# An antibody Fv against an ABM domain-containing protein

Let's start with the surface our binder covers on its target, a bacterial ABM domain-containing protein. It takes in a helix rich in charged residues, a largely nonpolar loop running into a strand, and a second loop near the N-terminus.

Here is the target: MTSALIARYHVVPGNAARVEDALRAMAERVKADEPACLIYNANVDPDNENLYCLYEVYTDEDAVAAHRETPHFKEFIESIIVPVLEKRERELYRQVIG

And here is the starting Fv: VH: QVQLQQSGPRLVRPSQTLSLTCAISGDSSPNTVPFESWIRQSPSRGLEWLGRTFANPPGLNDYAVSVKSRITVNPDTSRNQFTLQLNSVTPEDTALYYCARRIFDLESDIIEKKEYWGQGTLVTVSS VL: QSALTQPASVSGSPGQSITISCTGTSSDIGKYYIENWYQQHPDKAPKVLLYEVSRRASGVSSRFSGSKSGNTASLTISGLQAEDQADYHCSSDAEDHGVVFGGGTKLTVL

Predicted complex (target, then binder):
Amino acid sequence: MTSALIARYHVVPGNAARVEDALRAMAERVKADEPACLIYNANVDPDNENLYCLYEVYTDEDAVAAHRETPHFKEFIESIIVPVLEKRERELYRQVIG
Amino acid sequence: QVQLQQSGPRLVRPSQTLSLTCAISGDSSPNTVPFESWIRQSPSRGLEWLGRTFANPPGLNDYAVSVKSRITVNPDTSRNQFTLQLNSVTPEDTALYYCARRIFDLESDIIEKKEYWGQGTLVTVSS
Amino acid sequence: QSALTQPASVSGSPGQSITISCTGTSSDIGKYYIENWYQQHPDKAPKVLLYEVSRRASGVSSRFSGSKSGNTASLTISGLQAEDQADYHCSSDAEDHGVVFGGGTKLTVL
């Protein structure tokens, strides 16, 4: 079943540009190497420059699990972004209309 | 409880390679992101971060500009340890060397950080 | 040279509050950084007290608090105790220098 993932990255102040650069590189690798990822959008809260919202859509939950095991996830999310996050929220939904 | 134990030579001659090992013991929780660092301390420069590596995937390294051309930090997960190699040492590399391991715990939404340091190894670079 | 400036020493009496400053020396430090504070007793490795300006590490007394204003981070120790006598270091993750430490501050409890 098609899955939608919403992730919120609460960035330690002063680190937003580093996070955004890493997300740009991440998105390029997702587009190139993850055909099961149908949408990968990174958004910033217009009233909080340190709050990023990722909207991601995958063909199924197995594709969501595989995403976290990719070399680019480990490189950009785990090694660059996680160290400069205060908090990371994730919500998984089954897509019913899309 | 994570513990770090350092080993390596205490005297190294100029132009040689300084090699130190940091052995890791204790539990590691699932859903964590660890990285390993080397830091040194001298009276003239205080604390000086040298570099870090991420154990997974190996080879993702970030090094201080001042030593970037001479340093390698390597994980050795089969022996649960990591190493520092600093090539072409001079007397200016005389310092107390520390290893450190920082763990980012992703179990909850709040990213908790824990940091563990080795006991320190005083290395003298001299003829 | 350190890109973070700390006073070389501070002193206080038991029960008092003291503050240790950590100031970036130029605008090229402050673009990407996390400000941490470490305590180091003689002949011991540093121990982290605060992450991200003000988050206390596990097991650290609420007597330790942190703040930031502009390019200056501050560590405040309230209810000063003899065991607080140590060296204190700040650190930052700067974009073009990696991790940098301040020069350290020796706290004497009188």
């Amino acid at each position: 079943m098609t899955s939608a993932l919403i992730a919120r990255y609460h960035v330690v102040p002063g680190n937003a540009a580093r996070v955004e650069d890493a997300l740009r590189a991440m998105a390029e690798r997702v587009k190139a190497d993850e055909p099961a990822c149908l949408i990968y959008n990174a958004n910033v809260d217009p009233d909080n420059e340190n709050l990023y919202c990722l909207y991601e859509v995958y063909t199924d939950e197995d594709a969501v699990a595989a995403h976290r095991e990719t070399p680019h996830f480990k490189e950009f999310i785990e090694s660059i972004i996680v160290p400069v996050l205060e908090k990371r929220e994730r919500e998984l939904y089954r897509q019913v209309i899309g | 409880q994570v513990q770090l134990q350092q080993s390596g030579p205490r005297l190294v001659r100029p132009s040689q390679t300084l090699s130190l090992t940091c052995a890791i013991s204790g539990d590691s929780s699932p859903n964590t992101v660890p990285f390993e660092s080397w830091i040194r301390q001298s009276p003239s420069r205080g604390l000086e971060w040298l570099g870090r590596t991420f154990a997974n995937p190996p080879g993702l390294n970030d090094y201080a500009v001042s030593v970037k051309s001479r340093i390698t930090v390597n994980p050795d997960t089969s022996r649960n340890q990591f190493t520092l190699q600093l090539n072409s040492v001079t007397p200016e590399d005389t310092a107390l060397y520390y290893c450190a391991r920082r763990i980012f715990d992703l179990e909850s939404d709040i990213i908790e950080k824990k940091e563990y340091w080795g006991q320190g190894t005083l290395v003298t670079v001299s003829s | 040279q350190s890109a973070l400036t700390q006073p070389a020493s501070v002193s206080g009496s038991p029960g008092q509050s003291i503050t240790i400053s950590c100031t970036g020396t130029s605008s090229d430090i402050g673009k990407y950084y996390i400000e941490n504070w470490y305590q180091q007793h003689p002949d011991k490795a540093p121990k982290v007290l605060l992450y991200e300006v003000s988050r206390r590490a596990s097991g650290v007394s609420s007597r330790f608090s942190g703040s930031k204003s502009g390019n200056t981070a501050s560590l405040t120790i309230s209810g000063l105790q003899a065991e607080d006598q140590a060296d204190y270091h700040c650190s930052s993750d700067a974009e073009d220098h990696g991790v940098v430490f301040g020069g350290g501050t020796k706290l004497t409890v009188l």

Every structure and binding effect we discuss is computed, not measured. Binder residues carry HC or LC for heavy or light chain, numbered sequentially along each, and unprefixed residues are the target's.

## HC P34Y, HC F35H and HC P57S

In the predictions, HC P34Y, HC F35H and HC P57S appear to boost binding greatly. In CDR-H2, HC P57 rests against K74, whereas serine lies against E75, and neighboring HC N56 gains a hydrogen bond to E78. In CDR-H1, HC H35 grazes P83 and HC Y34 makes no lasting contact. Removing two prolines may let the loops settle, but we cannot credit any one mutation. All three carry forward.

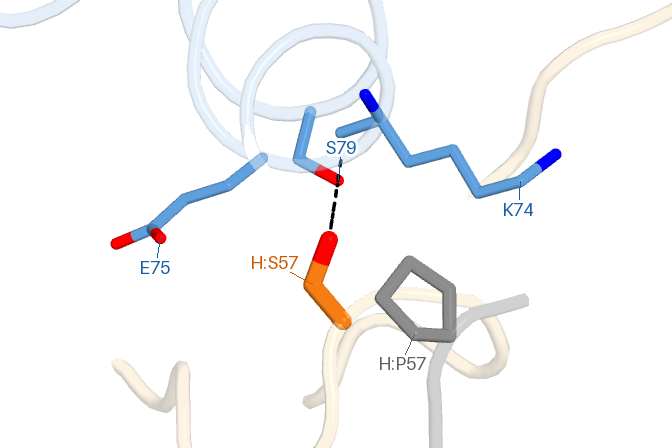
HC P57S near K74, E75 and S79, with the old side chain gray, the new one orange and target residues blue. Each close-up shows one of several predicted models, with close polar atoms joined by dashes; the text follows the consensus of the predictions, so the two can differ.

## HC V33R and LC E95Y

For HC V33R with LC E95Y, the predicted effect is strongly unfavorable. HC R33 trades valine's packing on E78 and V82 for a salt bridge to E78, and HC F104 also loses V82. LC Y95 keeps R18, adds I80 and removes a negative charge near D21. The lost nonpolar contact may outweigh these attractive changes.

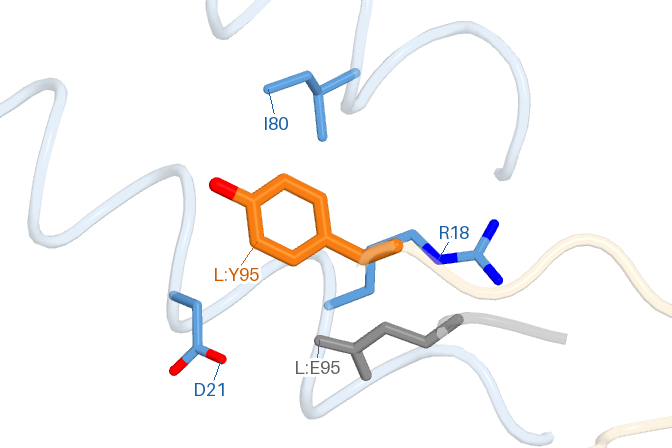
LC E95Y with R18, D21 and I80.

## HC H35I, HC L60Q and LC E52K

The variant with HC H35I, HC L60Q and LC E52K is predicted to be badly impaired. HC I35 still skims P83, while HC Q60 gives up leucine's contact with I80 and hydrogen-bonds to E75. LC K52 keeps V12, removes a like charge near E86 and bonds to the L85 backbone. These mostly appealing contacts do not explain the drop.

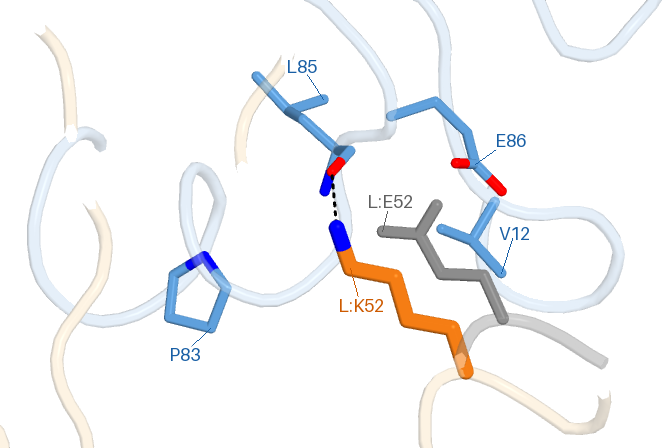
LC E52K with V12, P83, L85 and E86.

## HC F104R, LC Y33D and LC E95S

The computed outcome for HC F104R, LC Y33D and LC E95S, against the best design so far, is a large loss. In CDR-H3, HC F104 covers V82 and P83; arginine instead bonds to the P83 and L85 backbone, in a different pose. LC D33 loses G14, and LC S95 leaves R18. Charged replacements for two aromatic rings probably suit these uncharged surfaces poorly.

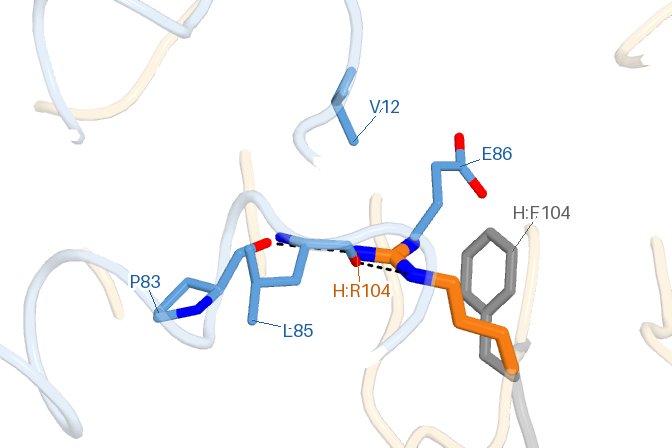
HC F104R with V12, P83, L85 and E86, the old binder overlaid on the new pose.

## LC E35V and LC E95S

With LC E35V and LC E95S in place, the target is predicted to be engaged better than by the best design so far. LC E35 brushes V12 and N15, while valine has no stable contact. LC S95 stays against R18, bonds to N15 and removes the charge near D21. Nearby, LC Y33 gains a backbone hydrogen bond with P13 and LC I34 reaches V84, suggesting a better seated CDR-L1. We carry both mutations forward.

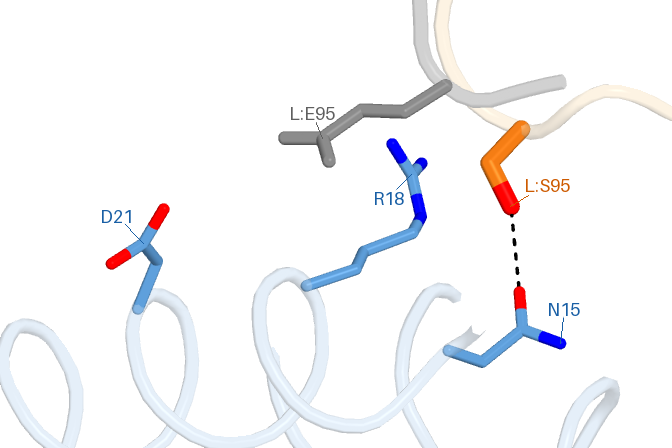
LC E95S with N15, R18 and D21.

## HC I111Y and LC I34F

As modelled, HC I111Y and LC I34F appear to compromise binding. HC I111 lies along L85, E86 and K87, pairing backbones with E86. Tyrosine keeps K87 and a hydrogen bond to E86, but loses that pairing. LC F34 leaves V12 and V84 for H10, E86 and K87. The pose changes, perhaps because the rings are too bulky.

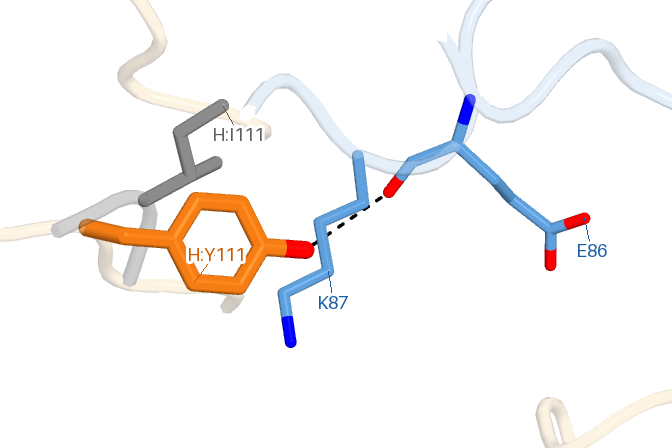
HC I111Y with E86 and K87, the old binder overlaid on the new pose.

## LC I34P and LC H97G

LC I34P with LC H97G is predicted to be highly unfavorable. No reliable pose emerges, so we have only the old contacts: LC I34 sits on V12 and V84, and LC H97 has no regular partner. Proline plausibly removes that packing and distorts CDR-L1, though glycine could also loosen CDR-L3.

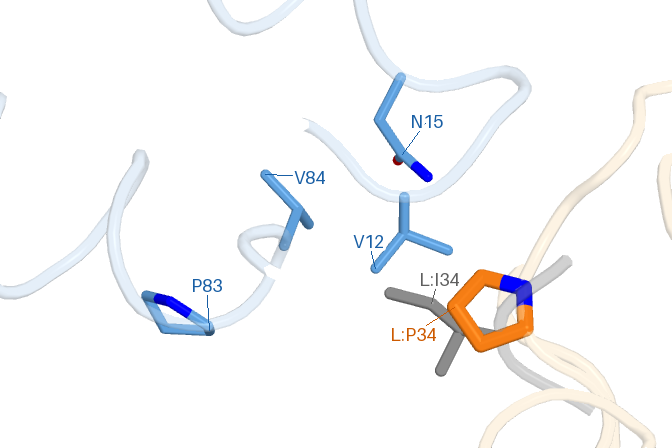
LC I34P with V12, N15, P83 and V84, the variant overlaid on the earlier pose.

## HC P30S, HC F54Y and LC S95E

The variant with HC P30S, HC F54Y and LC S95E shows improved predicted binding. HC Y54 lies on S79 just as phenylalanine does, and HC position 30 stays off the target. Restoring LC E95 gives up serine's contacts with N15 and R18, but LC Y32 moves from G14 onto R18, and LC D93 forms a salt bridge with that arginine. This grip on R18 may explain the gain. All three carry forward.

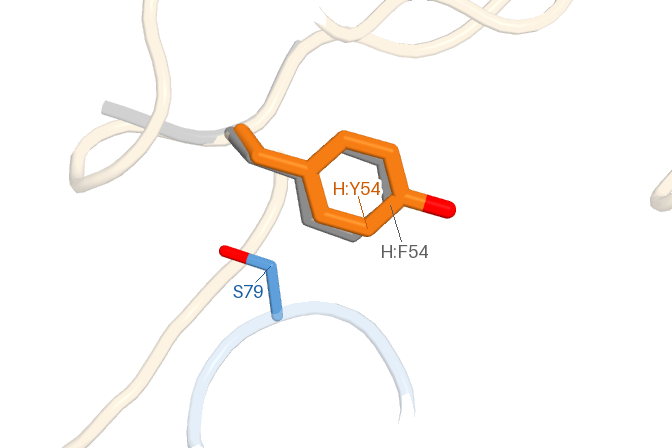
HC F54Y with S79.

## HC Y54D, HC S57G and HC I111V

For HC Y54D, HC S57G and HC I111V, the expected result against the best design so far is a loss. HC D54 and HC V111 keep their predecessors' contacts. Glycine, however, loses the hydrogen bonds from HC S57 to S79 and the K74 backbone, and HC N56 lets go of E78. That thinner network along the helix is a likely cause.

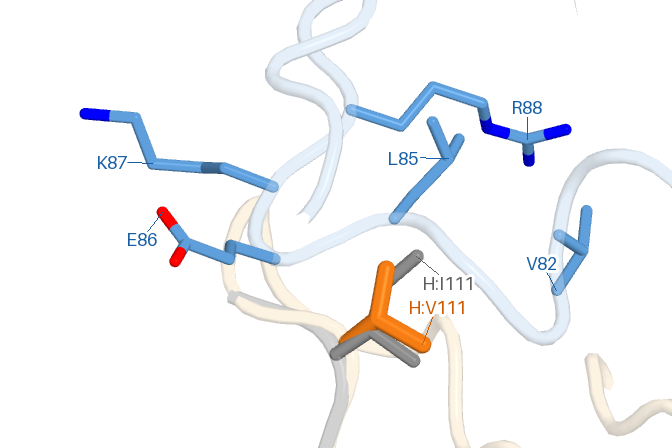
HC I111V with V82 and L85 through R88.

## HC F104R and HC D109Q

With HC F104R and HC D109Q, modelled engagement is far worse, and the complex cannot be placed with confidence. HC D109 lies against K87 and E89 and pairs backbones with R88; glutamine should ease its repulsion from E89. Suspicion therefore falls on losing the ring over V82 and P83, though this trial does not isolate it.

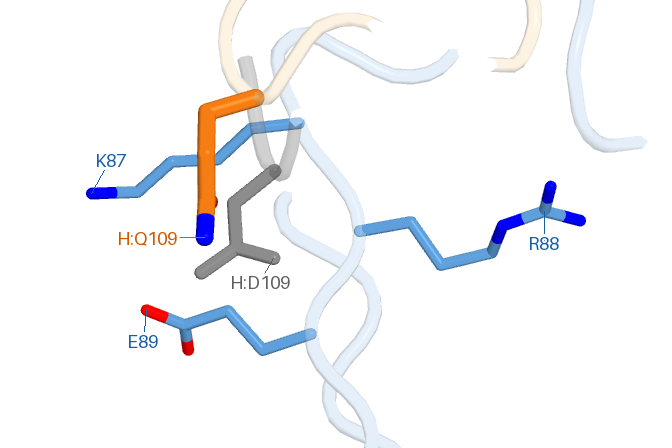
HC D109Q with K87, R88 and E89.

## HC I111Y and LC A94D

By computation, HC I111Y and LC A94D appear to weaken binding severely, leaving no trustworthy pose. LC A94 only brushes R18, and we cannot tell whether aspartate would pair with it. Tyrosine again replaces the isoleucine along L85 to K87, consistent with limited room there.

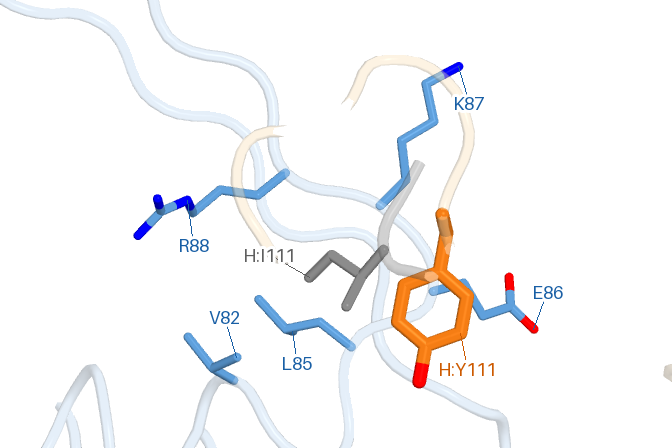
HC I111Y with V82 and L85 through R88, the variant overlaid on the earlier pose.

## LC Y32T, LC E52V and LC R55G

The prediction for LC Y32T, LC E52V and LC R55G is sharply unfavorable. Threonine loses tyrosine's contact with R18, and the LC D93 salt bridge goes too. LC V52 keeps V12 without a charge near E86, while LC G55 loses a glancing contact with E86. Releasing R18 may be the main cost.

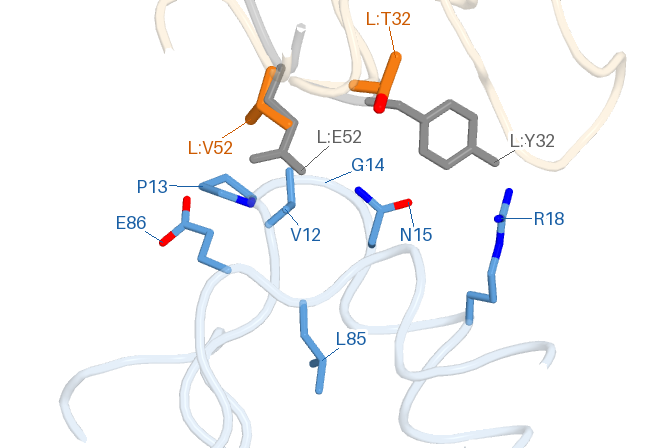
LC Y32T and LC E52V with V12 through N15, R18, L85 and E86.

## HC V33I and LC Y32F

Binding-wise, the HC V33I and LC Y32F variant is predicted to be impaired. HC I33 keeps E78 and adds V82, while LC F32 sits on G14 instead of R18. The tyrosine hydroxyl may help hold the ring by the arginine, although the larger isoleucine could also matter.

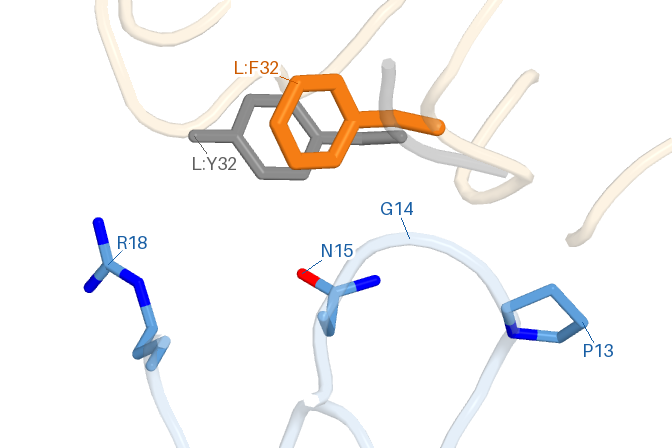
LC Y32F with P13, G14, N15 and R18.

## HC S30P, HC Y54F and HC N56S

For HC S30P, HC Y54F and HC N56S, the computed comparison with the best design so far is about a wash. HC P30 stays off the target, and HC F54 still covers S79. HC S56 keeps K74 and bonds to S79 instead of E78, so either small polar residue may serve. These mutations are not kept.

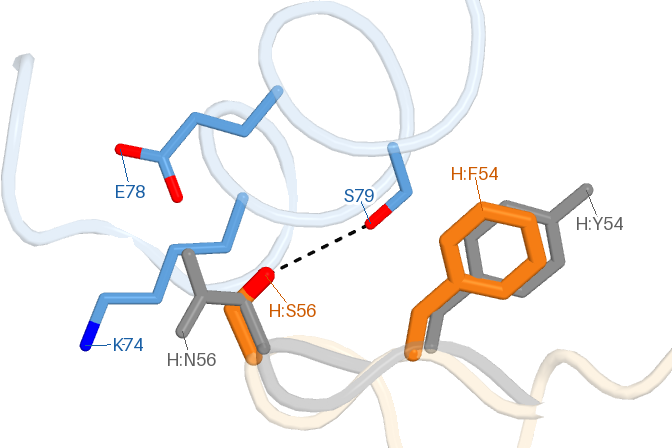
HC N56S and HC Y54F with K74, E78 and S79.

## HC S57N, HC F104N and LC Y32Q

With HC S57N, HC F104N and LC Y32Q, the target is expected to be held far less well. The pose shifts, and HC N57 rests on E75 without serine's hydrogen bonds. HC N104 keeps V82 but loses P83, and both LC Q32 and LC D93 release R18. Polar amides seem poor substitutes for the rings, though any of the three could contribute.

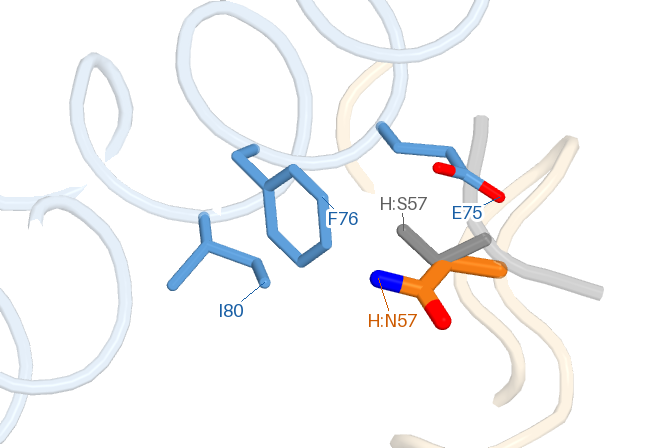
HC S57N with E75, F76 and I80, the old binder overlaid on the new pose.

## HC D109Q, LC Y33L and LC E52R

In the model, HC D109Q, LC Y33L and LC E52R appear to compromise binding greatly. HC Q109 keeps the strand contacts without repelling E89. LC L33 still touches P13 but loses the backbone bond, and LC R52 leaves V12 to bond with the L85 backbone. HC S57 also loses its hydrogen bonds and HC F104 loses V82, so scattered losses may outweigh the better charge match.

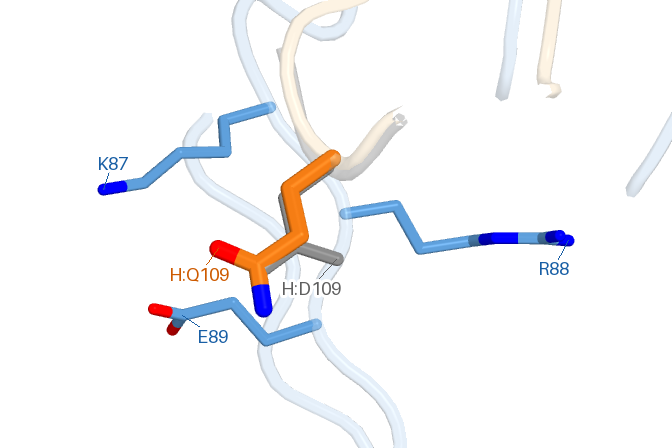
HC D109Q with K87, R88 and E89.

## What this target wants

The best design overall comes from trial 8 and is predicted to bind far better than the start. It carries HC P30S, HC P34Y, HC F35H, HC F54Y, HC P57S and LC E35V.

Here is its sequence: VH: QVQLQQSGPRLVRPSQTLSLTCAISGDSSSNTVYHESWIRQSPSRGLEWLGRTYANSPGLNDYAVSVKSRITVNPDTSRNQFTLQLNSVTPEDTALYYCARRIFDLESDIIEKKEYWGQGTLVTVSS VL: QSALTQPASVSGSPGQSITISCTGTSSDIGKYYIVNWYQQHPDKAPKVLLYEVSRRASGVSSRFSGSKSGNTASLTISGLQAEDQADYHCSSDAEDHGVVFGGGTKLTVL

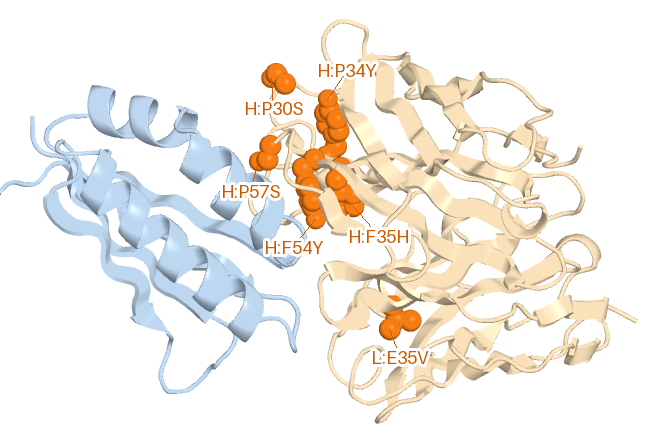
The final complex, with the target pale blue, the binder pale orange and side chains that differ from the start as orange spheres.

Because mutations come in groups, each preference is an inference. In CDR-H3, the predictions favor phenylalanine at HC 104 over V82 and P83, a branched aliphatic residue at HC 111, and backbone pairing from HC 109 and HC 111 to the strand. Along the helix, they favor valine at HC 33, an aromatic ring at HC 54, a small polar residue at HC 56 and serine at HC 57.

On the light chain, they favor LC Y32 and LC D93 holding R18, LC Y33 against P13, and LC I34 on V84.

They disfavor variants with polar residues at HC 104, tyrosine at HC 111, or phenylalanine or proline at LC 34. They also caution against fixing charges at the expense of packing: HC D109 and LC E52 both sit near target glutamates, yet every variant replacing either is predicted to bind far worse.